The surface this binder covers on the head-tail adaptor protein from Pseudomonadota combines a helix lined with leucine and isoleucine, the loop that follows it, and neighbouring strands and loops where charged side chains border hydrophobic ones.

Target sequence: MLDELKDDITRSLTGTLRPAALYRATTIDDGYGNQVPGGWGSPHACEGVRGSYDAQYAGEAGIPRTAARIELLAGTLDMAPERLDKIEIDGGAWLIVEIEVDPAGVLWVCQCSEATP

Starting design, a 70-residue minibinder: SELLQQRAEEKKTIANLKAGIQRLKNYIRDKFGGAGADPVEKQIALDALARLQGLLARVQKDLLANEARS

Here is the predicted structure of the unmutated complex.
């Protein structure tokens, strides 16, 4: 089964990248039926690595110089990351702007901007 | 000192990634090295390996660029 193969690959790769956590924004009822921001939800622990974009490519694509290319090891994360999720890694906080599809299903490649912790 | 810590973390990540890639290579050899290996599953594992090797190359490039700027 493909699930067993992916579990085996994950097992081979666990411990290779840096500790990270994914957060998703929550909403709460304000008592009047309105949904208002509830803060960040519980962390989803995973492994990843923070990189940067090549300066020429970033300039051509309109990516800010402060942007990060954060790659998360998909088998260590219990959900699919989405735009506006937060990643905490290496003492920094990052907001997901775009997610590239990894055809191999091994990495989530996240284009991120600096976030407020 | 912040730059030194960043370079130390990058070197640690490179070492760990090399070790993980080697574990994946060993897994592929052990599971798919025989004549009866499932070609679809083997290709999936090889694609995963190639993805991780690309990641290693990018992290190594970032370390070299950081050292050149120092």
């Amino acid at each position: 089964m493909l699930d067993e193969l992916k579990d085996d690959i994950t097992r081979s790769l666990t411990g290779t990248l840096r500790p990270a956590a994914l957060y998703r924004a929550t909403t709460i009822d304000d008592g009047y039926g309105n949904q208002v921001p509830g803060g960040w939800g519980s962390p989803h622990a995973c492994e990843g690595v923070r990189g940067s974009y090549d300066a020429q490519y970033a300039g051509e694509a309109g990516i800010p110089r402060t942007a990060a290319r954060i790659e998360l090891l998909a088998g260590t994360l219990d959900m699919a990351p989405e735009r506006l999720d937060k990643i905490e890694i290496d003492g920094g906080a990052w907001l997901i702007v775009e997610i590239e599809v990894d055809p191999a299903g091994v990495l989530w490649v996240c284009q991120c901007s600096e976030a407020t912790p | 000192s912040e730059l030194l810590q960043q370079r130390a973390e990058e070197k640690k990540t490179i070492a760990n990634l090399k070790a993980g890639i080697q574990r994946l290579k060993n897994y592929i050899r052990d599971k798919f090295g025989g004549a009866g290996a499932d070609p679809v599953e083997k290709q999936i594992a090889l694609d995963a390996l190639a993805r991780l090797q690309g990641l290693l190359a990018r992290v190594q490039k970032d370390l070299l660029a950081n050292e050149a700027r120092s």

Binder helix 1 meets the target's helix and following loop, while helix 2 reaches from target Leu5 across to the strands. All structures and outcomes here are predictions, with no measured affinities behind them. Each round mutates the best design so far, and only variants that improve on it are carried forward.

## Round 1: T13N and L24Q

On binder helix 1, Thr13 grazes target Thr16 and Arg18, while Leu24 rests against target Ile9, Ser12 and Leu13. Together, T13N and L24Q make predicted binding worse. The variant cannot be placed reliably, but a polar amide probably suits the hydrophobic patch less well than leucine.

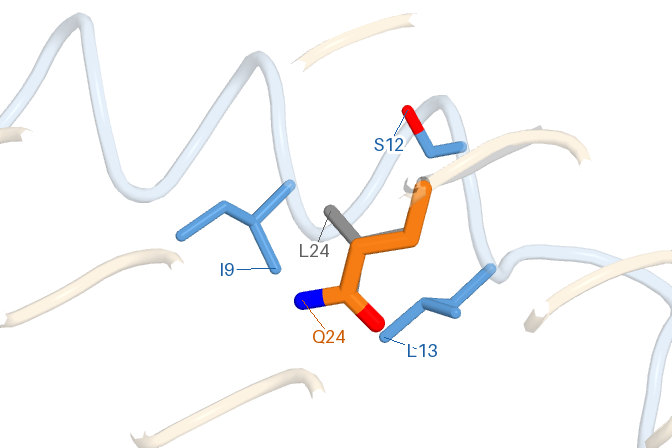
L24Q overlaid on the earlier pose, with the old side chain gray, the new one orange, and target Ile9, Ser12 and Leu13 blue. Dashes in these pictures mark polar contacts in a single prediction; the text goes by what most predictions agree on, which may be fewer bonds.

## Round 2: N16D and E41N

Binder Asn16 lies against target Thr16, and binder Glu41, on helix 2, against target Leu5. After N16D and E41N, the binder is expected to hold on about as tightly as before. Both replacements keep those contacts, plausibly because each exchanges one polar side chain for another.

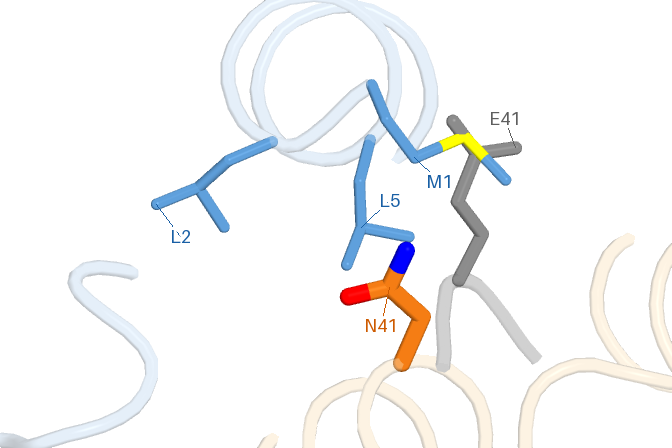
E41N beside target Met1, Leu2 and Leu5.

## Round 3: L17Q and R51N

Binder Leu17 brushes target Thr16 and Leu17; binder Arg51 contacts target Leu107 and forms a salt bridge with target Asp102. The computed verdict on L17Q with R51N is detrimental. The glutamine hydrogen-bonds to the backbone of target Thr16, but the asparagine hardly reaches target Asp102. The binder also shifts and loses several helix 1 contacts, which may contribute.

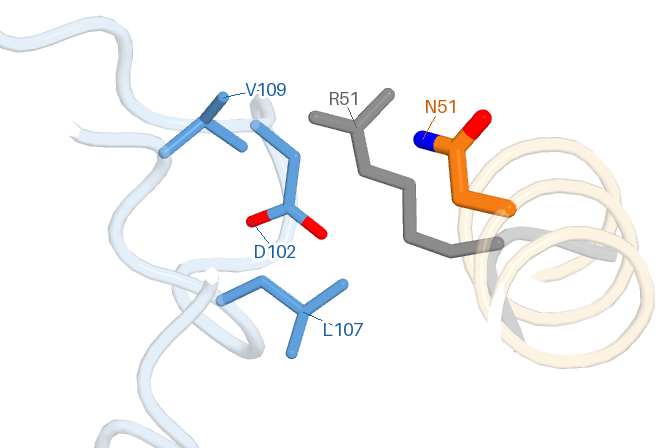
R51N beside target Asp102, Leu107 and Val109.

## Round 4: Y27F and K31R

Binder Tyr27 lies against target Leu5 and Asp8 and hydrogen-bonds to that aspartate, which also pairs with binder Lys31. Y27F and K31R make the modelled binding worse. Arginine keeps the salt bridge, and phenylalanine keeps the packing without the hydrogen bond. A ring lacking its hydroxyl may be a poor neighbour for a carboxylate.

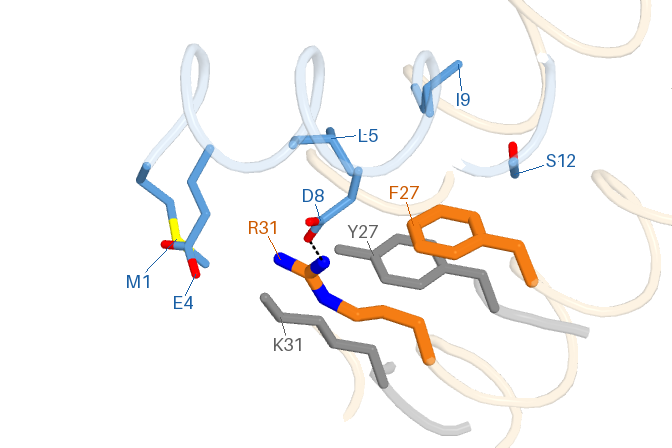
Y27F and K31R near target Leu5, Asp8 and Ile9.

## Round 5: R51N and D62L

On helix 2, binder Arg51 pairs with target Asp102, and binder Asp62 skims target Gly51 and Ser52. After R51N and D62L, the predicted hold is looser, with no dependable structure to inspect. R51N is shared with round 3, which casts suspicion on it without isolating it.

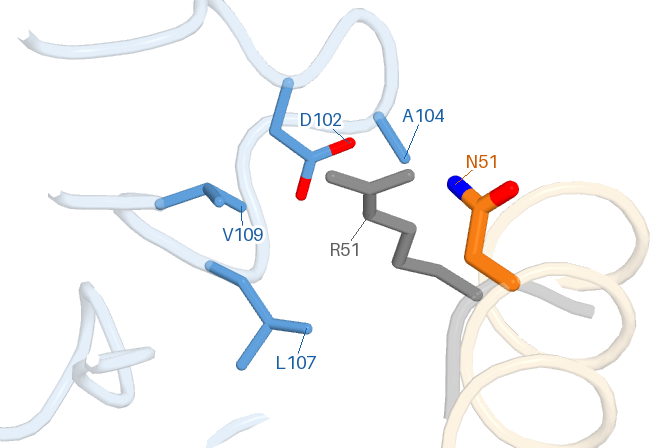
R51N overlaid on the earlier pose, near target Asp102 and Leu107.

## Round 6: Y27L

Y27L replaces the binder tyrosine that touches target Leu5 and hydrogen-bonds to target Asp8. The predicted effect is beneficial, and this becomes the best design so far. Leucine sits against target Asp8 and Ile9. Its branched aliphatic side chain probably fits this stretch of helix well enough to outweigh the lost hydrogen bond.

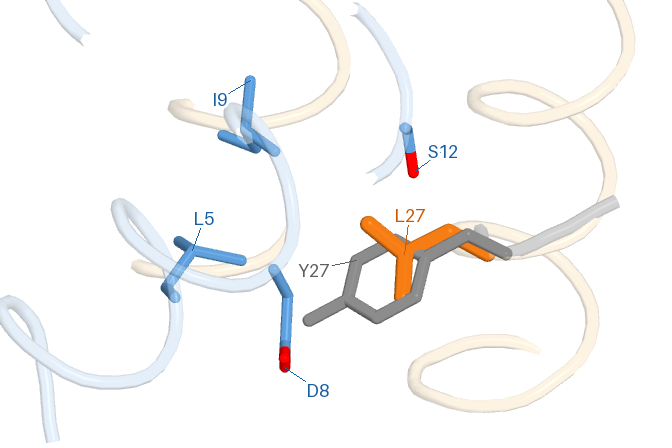
Y27L among target Leu5, Asp8, Ile9 and Ser12.

## Round 7: L24F and R58P

Binder Leu24 touches target Ile9, and binder Arg58 forms a salt bridge with target Glu71 near target Arg69. L24F and R58P make predicted binding far worse, and no reliable pose emerges. Proline cannot form the salt bridge and probably distorts helix 2, while phenylalanine may crowd the target helix.

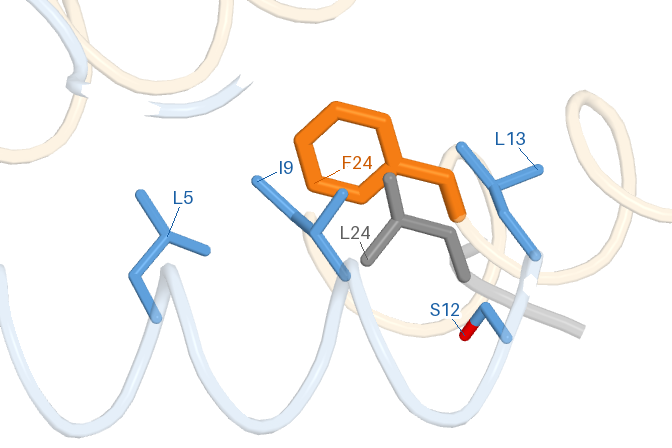
L24F near target Ile9, Ser12 and Leu13.

## Round 8: G20T and L52Y

Binder Gly20 lightly meets target Ser12, Leu13 and Thr16; binder Leu52 rests on target Leu13 and Val106. After G20T and L52Y, the binder is expected to hold on far more loosely. Its placement is uncertain, but both mutations add bulk and a hydroxyl around target Leu13, where room may be scarce.

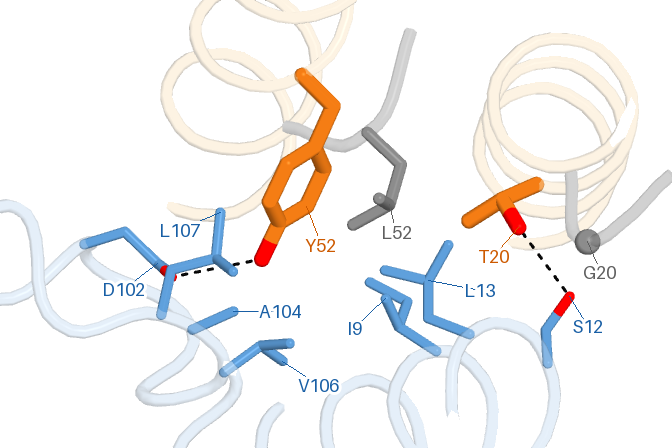
L52Y and G20T around target Ser12, Leu13 and Val106.

## Round 9: R23N

Binder Arg23 leans on target Ser12 and hydrogen-bonds to its backbone. R23N is computed to be inconsequential and is not kept. Asparagine preserves both interactions, suggesting that a hydrogen-bond donor serves here without needing a charge.

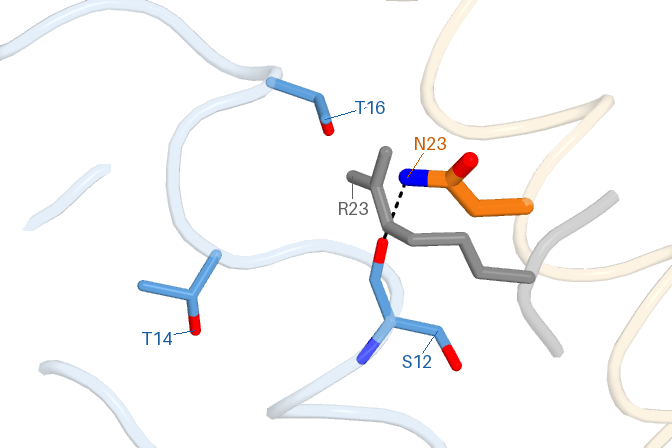
R23N beside target Ser12, Thr14 and Thr16.

## Round 10: A48W

Binder Ala48, on helix 2, touches target Ile9. A48W makes predicted binding far worse. Tryptophan reaches target Leu2, Leu5, Lys6, Ala104 and Val106 and hydrogen-bonds to the alanine's backbone, gains that do not explain the result. Its bulk may disturb the overall fit, since binder Arg23 and Leu55 each lose some packing.

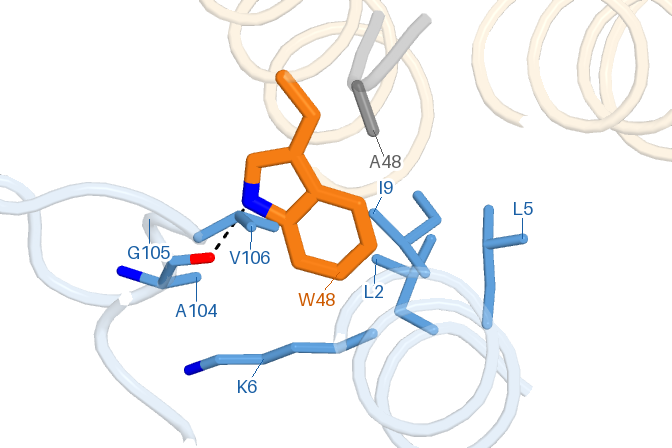
A48W among target Leu2, Leu5, Ile9, Ala104 and Val106.

## Round 11: L17I and G20Y

Binder Leu17 now rests on target Leu17, and binder Gly20 faces target Ser12, Leu13 and Thr16. After L17I and G20Y, the modelled hold is far looser, and the pose is unresolved. As in round 8, a side chain replacing glycine may obstruct close approach to the target.

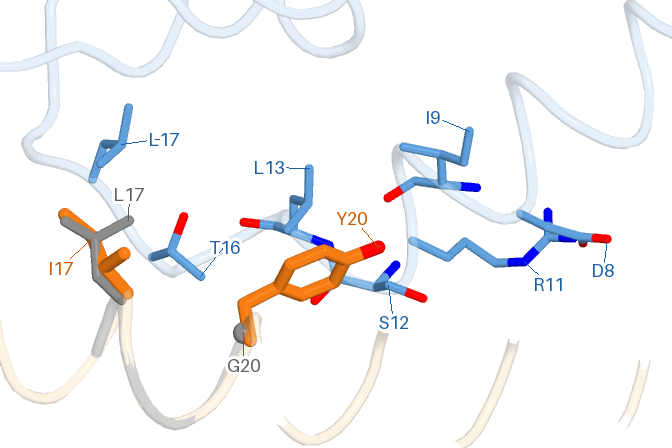
G20Y and L17I overlaid on the earlier pose, near target Ser12, Leu13, Thr16 and Leu17.

## Round 12: L27F and L55G

Binder Leu27 contacts target Asp8 and Ile9, while binder Leu55 covers target Leu17, Val49 and Leu107. The predicted verdict on L27F with L55G is strongly detrimental. No trustworthy structure results, but glycine presumably uncovers that hydrophobic patch and loosens helix 2. Phenylalanine may add its own cost.

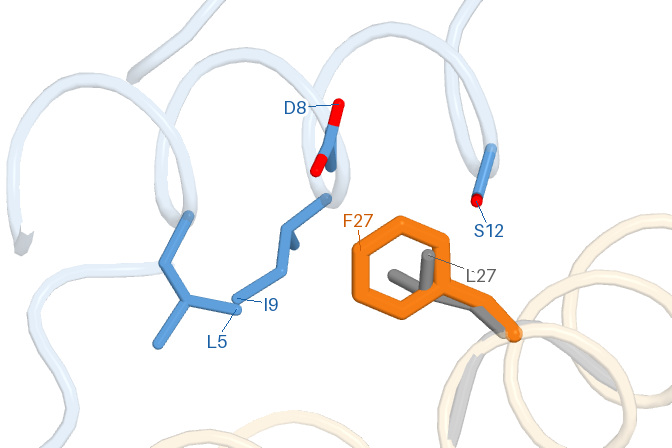
L27F overlaid on the earlier pose, beside target Asp8 and Ile9.

## Round 13: E9L and L27F

Binder Glu9 lies near the similarly charged target Asp90, and binder Leu27 against target Asp8 and Ile9. E9L and L27F make computed binding far worse, again without a reliable pose. Removing a repulsion ought to help, so either leucine suits that charged neighbourhood poorly or the phenylalanine may outweigh the benefit.

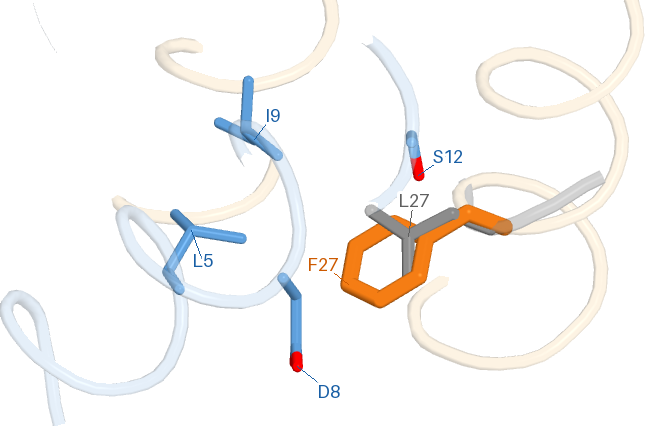
L27F overlaid on the earlier pose, with target Leu5, Asp8, Ile9 and Ser12.

## Round 14: E9N and R51S

Binder Glu9 still neighbours target Asp90, and binder Arg51 touches target Leu107 while pairing with target Asp102. After E9N and R51S, the binder is predicted to hold on far more tightly, and both mutations join Y27L.

Asparagine hydrogen-bonds to target Arg18 and Asp90, and serine to target Asp102. A neutral amide probably suits a site containing both charges, and the salt bridge from binder position 51 appears dispensable. The gain cannot be assigned to either mutation alone.

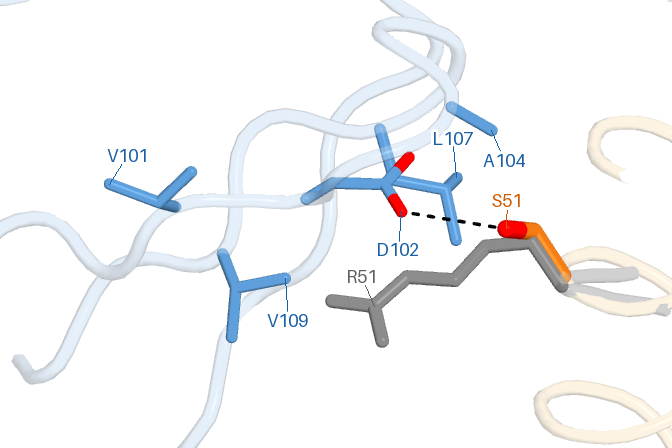
R51S beside target Asp102, Ala104 and Leu107.

## Round 15: L17I and R58K

Binder Leu17 meets target Leu17; binder Arg58 lies along target Arg69 and pairs with target Glu71. The modelled effect of L17I with R58K is detrimental. Both replacements retain these contacts, although binder Leu52 leaves target Val106. The contacts offer no clear explanation.

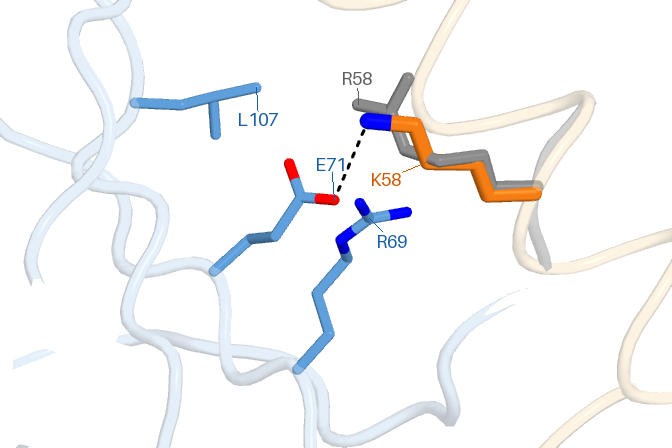
R58K beside target Arg69, Glu71 and Leu107.

## Round 16: R23T and L27F

Binder Arg23 hydrogen-bonds to the backbone of target Ser12, and binder Leu27 touches target Asp8 and Ile9. R23T and L27F make expected binding far worse. Threonine loses the hydrogen bond, perhaps for lack of reach, and phenylalanine trades target Ile9 for Leu5. Either change could be responsible.

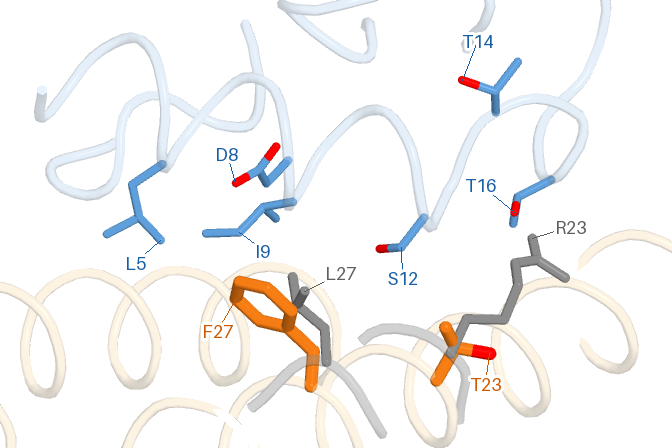
L27F and R23T along target Leu5, Asp8, Ile9 and Ser12.

## Round 17: L27R and S51W

Binder Leu27 sits on target Asp8 and Ile9, and binder Ser51 hydrogen-bonds to target Asp102. After L27R and S51W, the computed hold is far looser. Arginine hydrogen-bonds to target Ser12 but approaches the positive target Arg11. Tryptophan lies on target Asp102, Pro103 and Val109 without serine's hydrogen bond. Repulsion and excess bulk are both plausible costs.

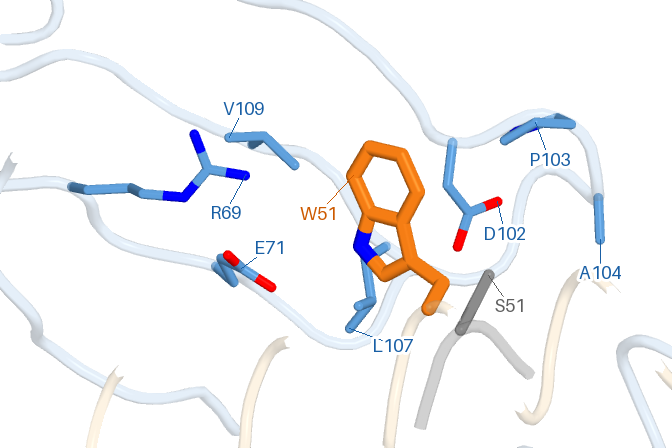
S51W near target Asp102, Pro103 and Val109.

## Round 18: E41L and L52A

Binder Glu41 touches target Leu5, and binder Leu52 target Leu13 and Val106. The predicted verdict on E41L with L52A is beneficial, so both are carried forward. The new leucine contacts target Leu2 and Leu5, probably a better match for them than a charged glutamate. Alanine keeps only target Leu13; whether it helps or is merely tolerated remains open.

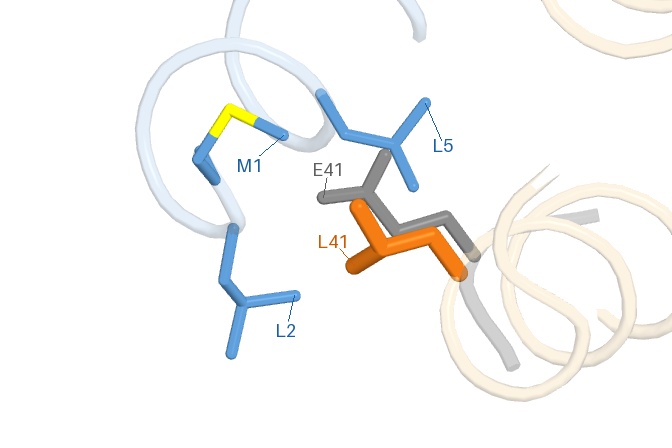
E41L beside target Met1, Leu2 and Leu5.

## Round 19: L17P

Binder Leu17, within helix 1, rests against target Leu17. L17P makes predicted binding far worse. Proline only grazes target Thr16 and Leu17, and binder Asn9 loses its contacts with target Arg18. Lacking a backbone NH, proline probably disrupts the helix as well as giving up hydrophobic contact.

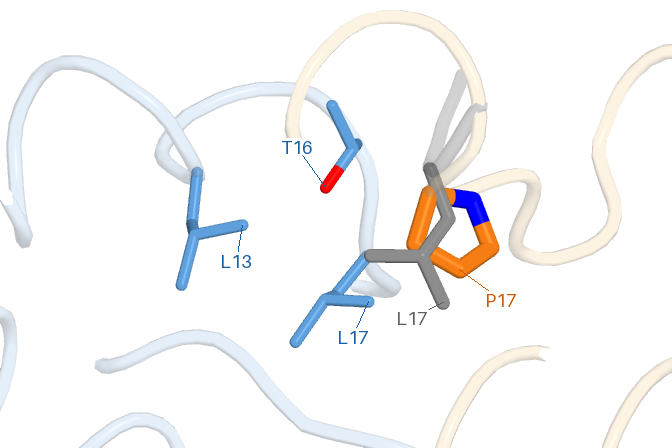
L17P near target Leu13, Thr16 and Leu17.

## The best design

The round 18 variant, carrying E9N, Y27L, E41L, R51S and L52A, is the best overall. Its interface is confidently modelled, and it is predicted to bind far better than the start.

Its sequence: SELLQQRANEKKTIANLKAGIQRLKNLIRDKFGGAGADPVLKQIALDALASAQGLLARVQKDLLANEARS

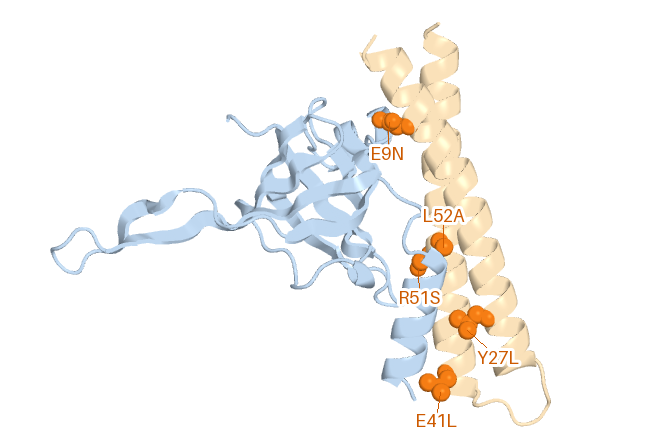
The whole complex, with the target pale blue, the binder pale orange, and side chains that differ from the start as orange spheres.

## What this target wants

The predictions favor aliphatic side chains along the target helix: binder Leu24 and Leu27 against target Ile9, and binder Leu41 against target Leu2 and Leu5. Binder Leu17 and Leu55 extend that hydrophobic cover over target Leu17, with the latter also reaching target Val49 and Leu107. Between these anchors, the favored design keeps small residues, binder Gly20, Ala48 and Ala52.

At the polar edges, the predictions favor the neutral combination of binder Asn9, facing target Arg18, and binder Ser51, facing target Asp102. Arginine or asparagine at binder position 23 reaches the backbone of target Ser12, while binder Lys31, Arg58 and Lys61 pair with target Asp8, Glu71 and Asp54, respectively.

The clearest things to avoid in the binder are tryptophan at 48 and proline at 17, each tested alone. Paired mutations also argue, less directly, against phenylalanine or arginine at 27, larger residues at 20, aromatics at 51 or 52, and replacing Leu24, Leu55 or Arg58.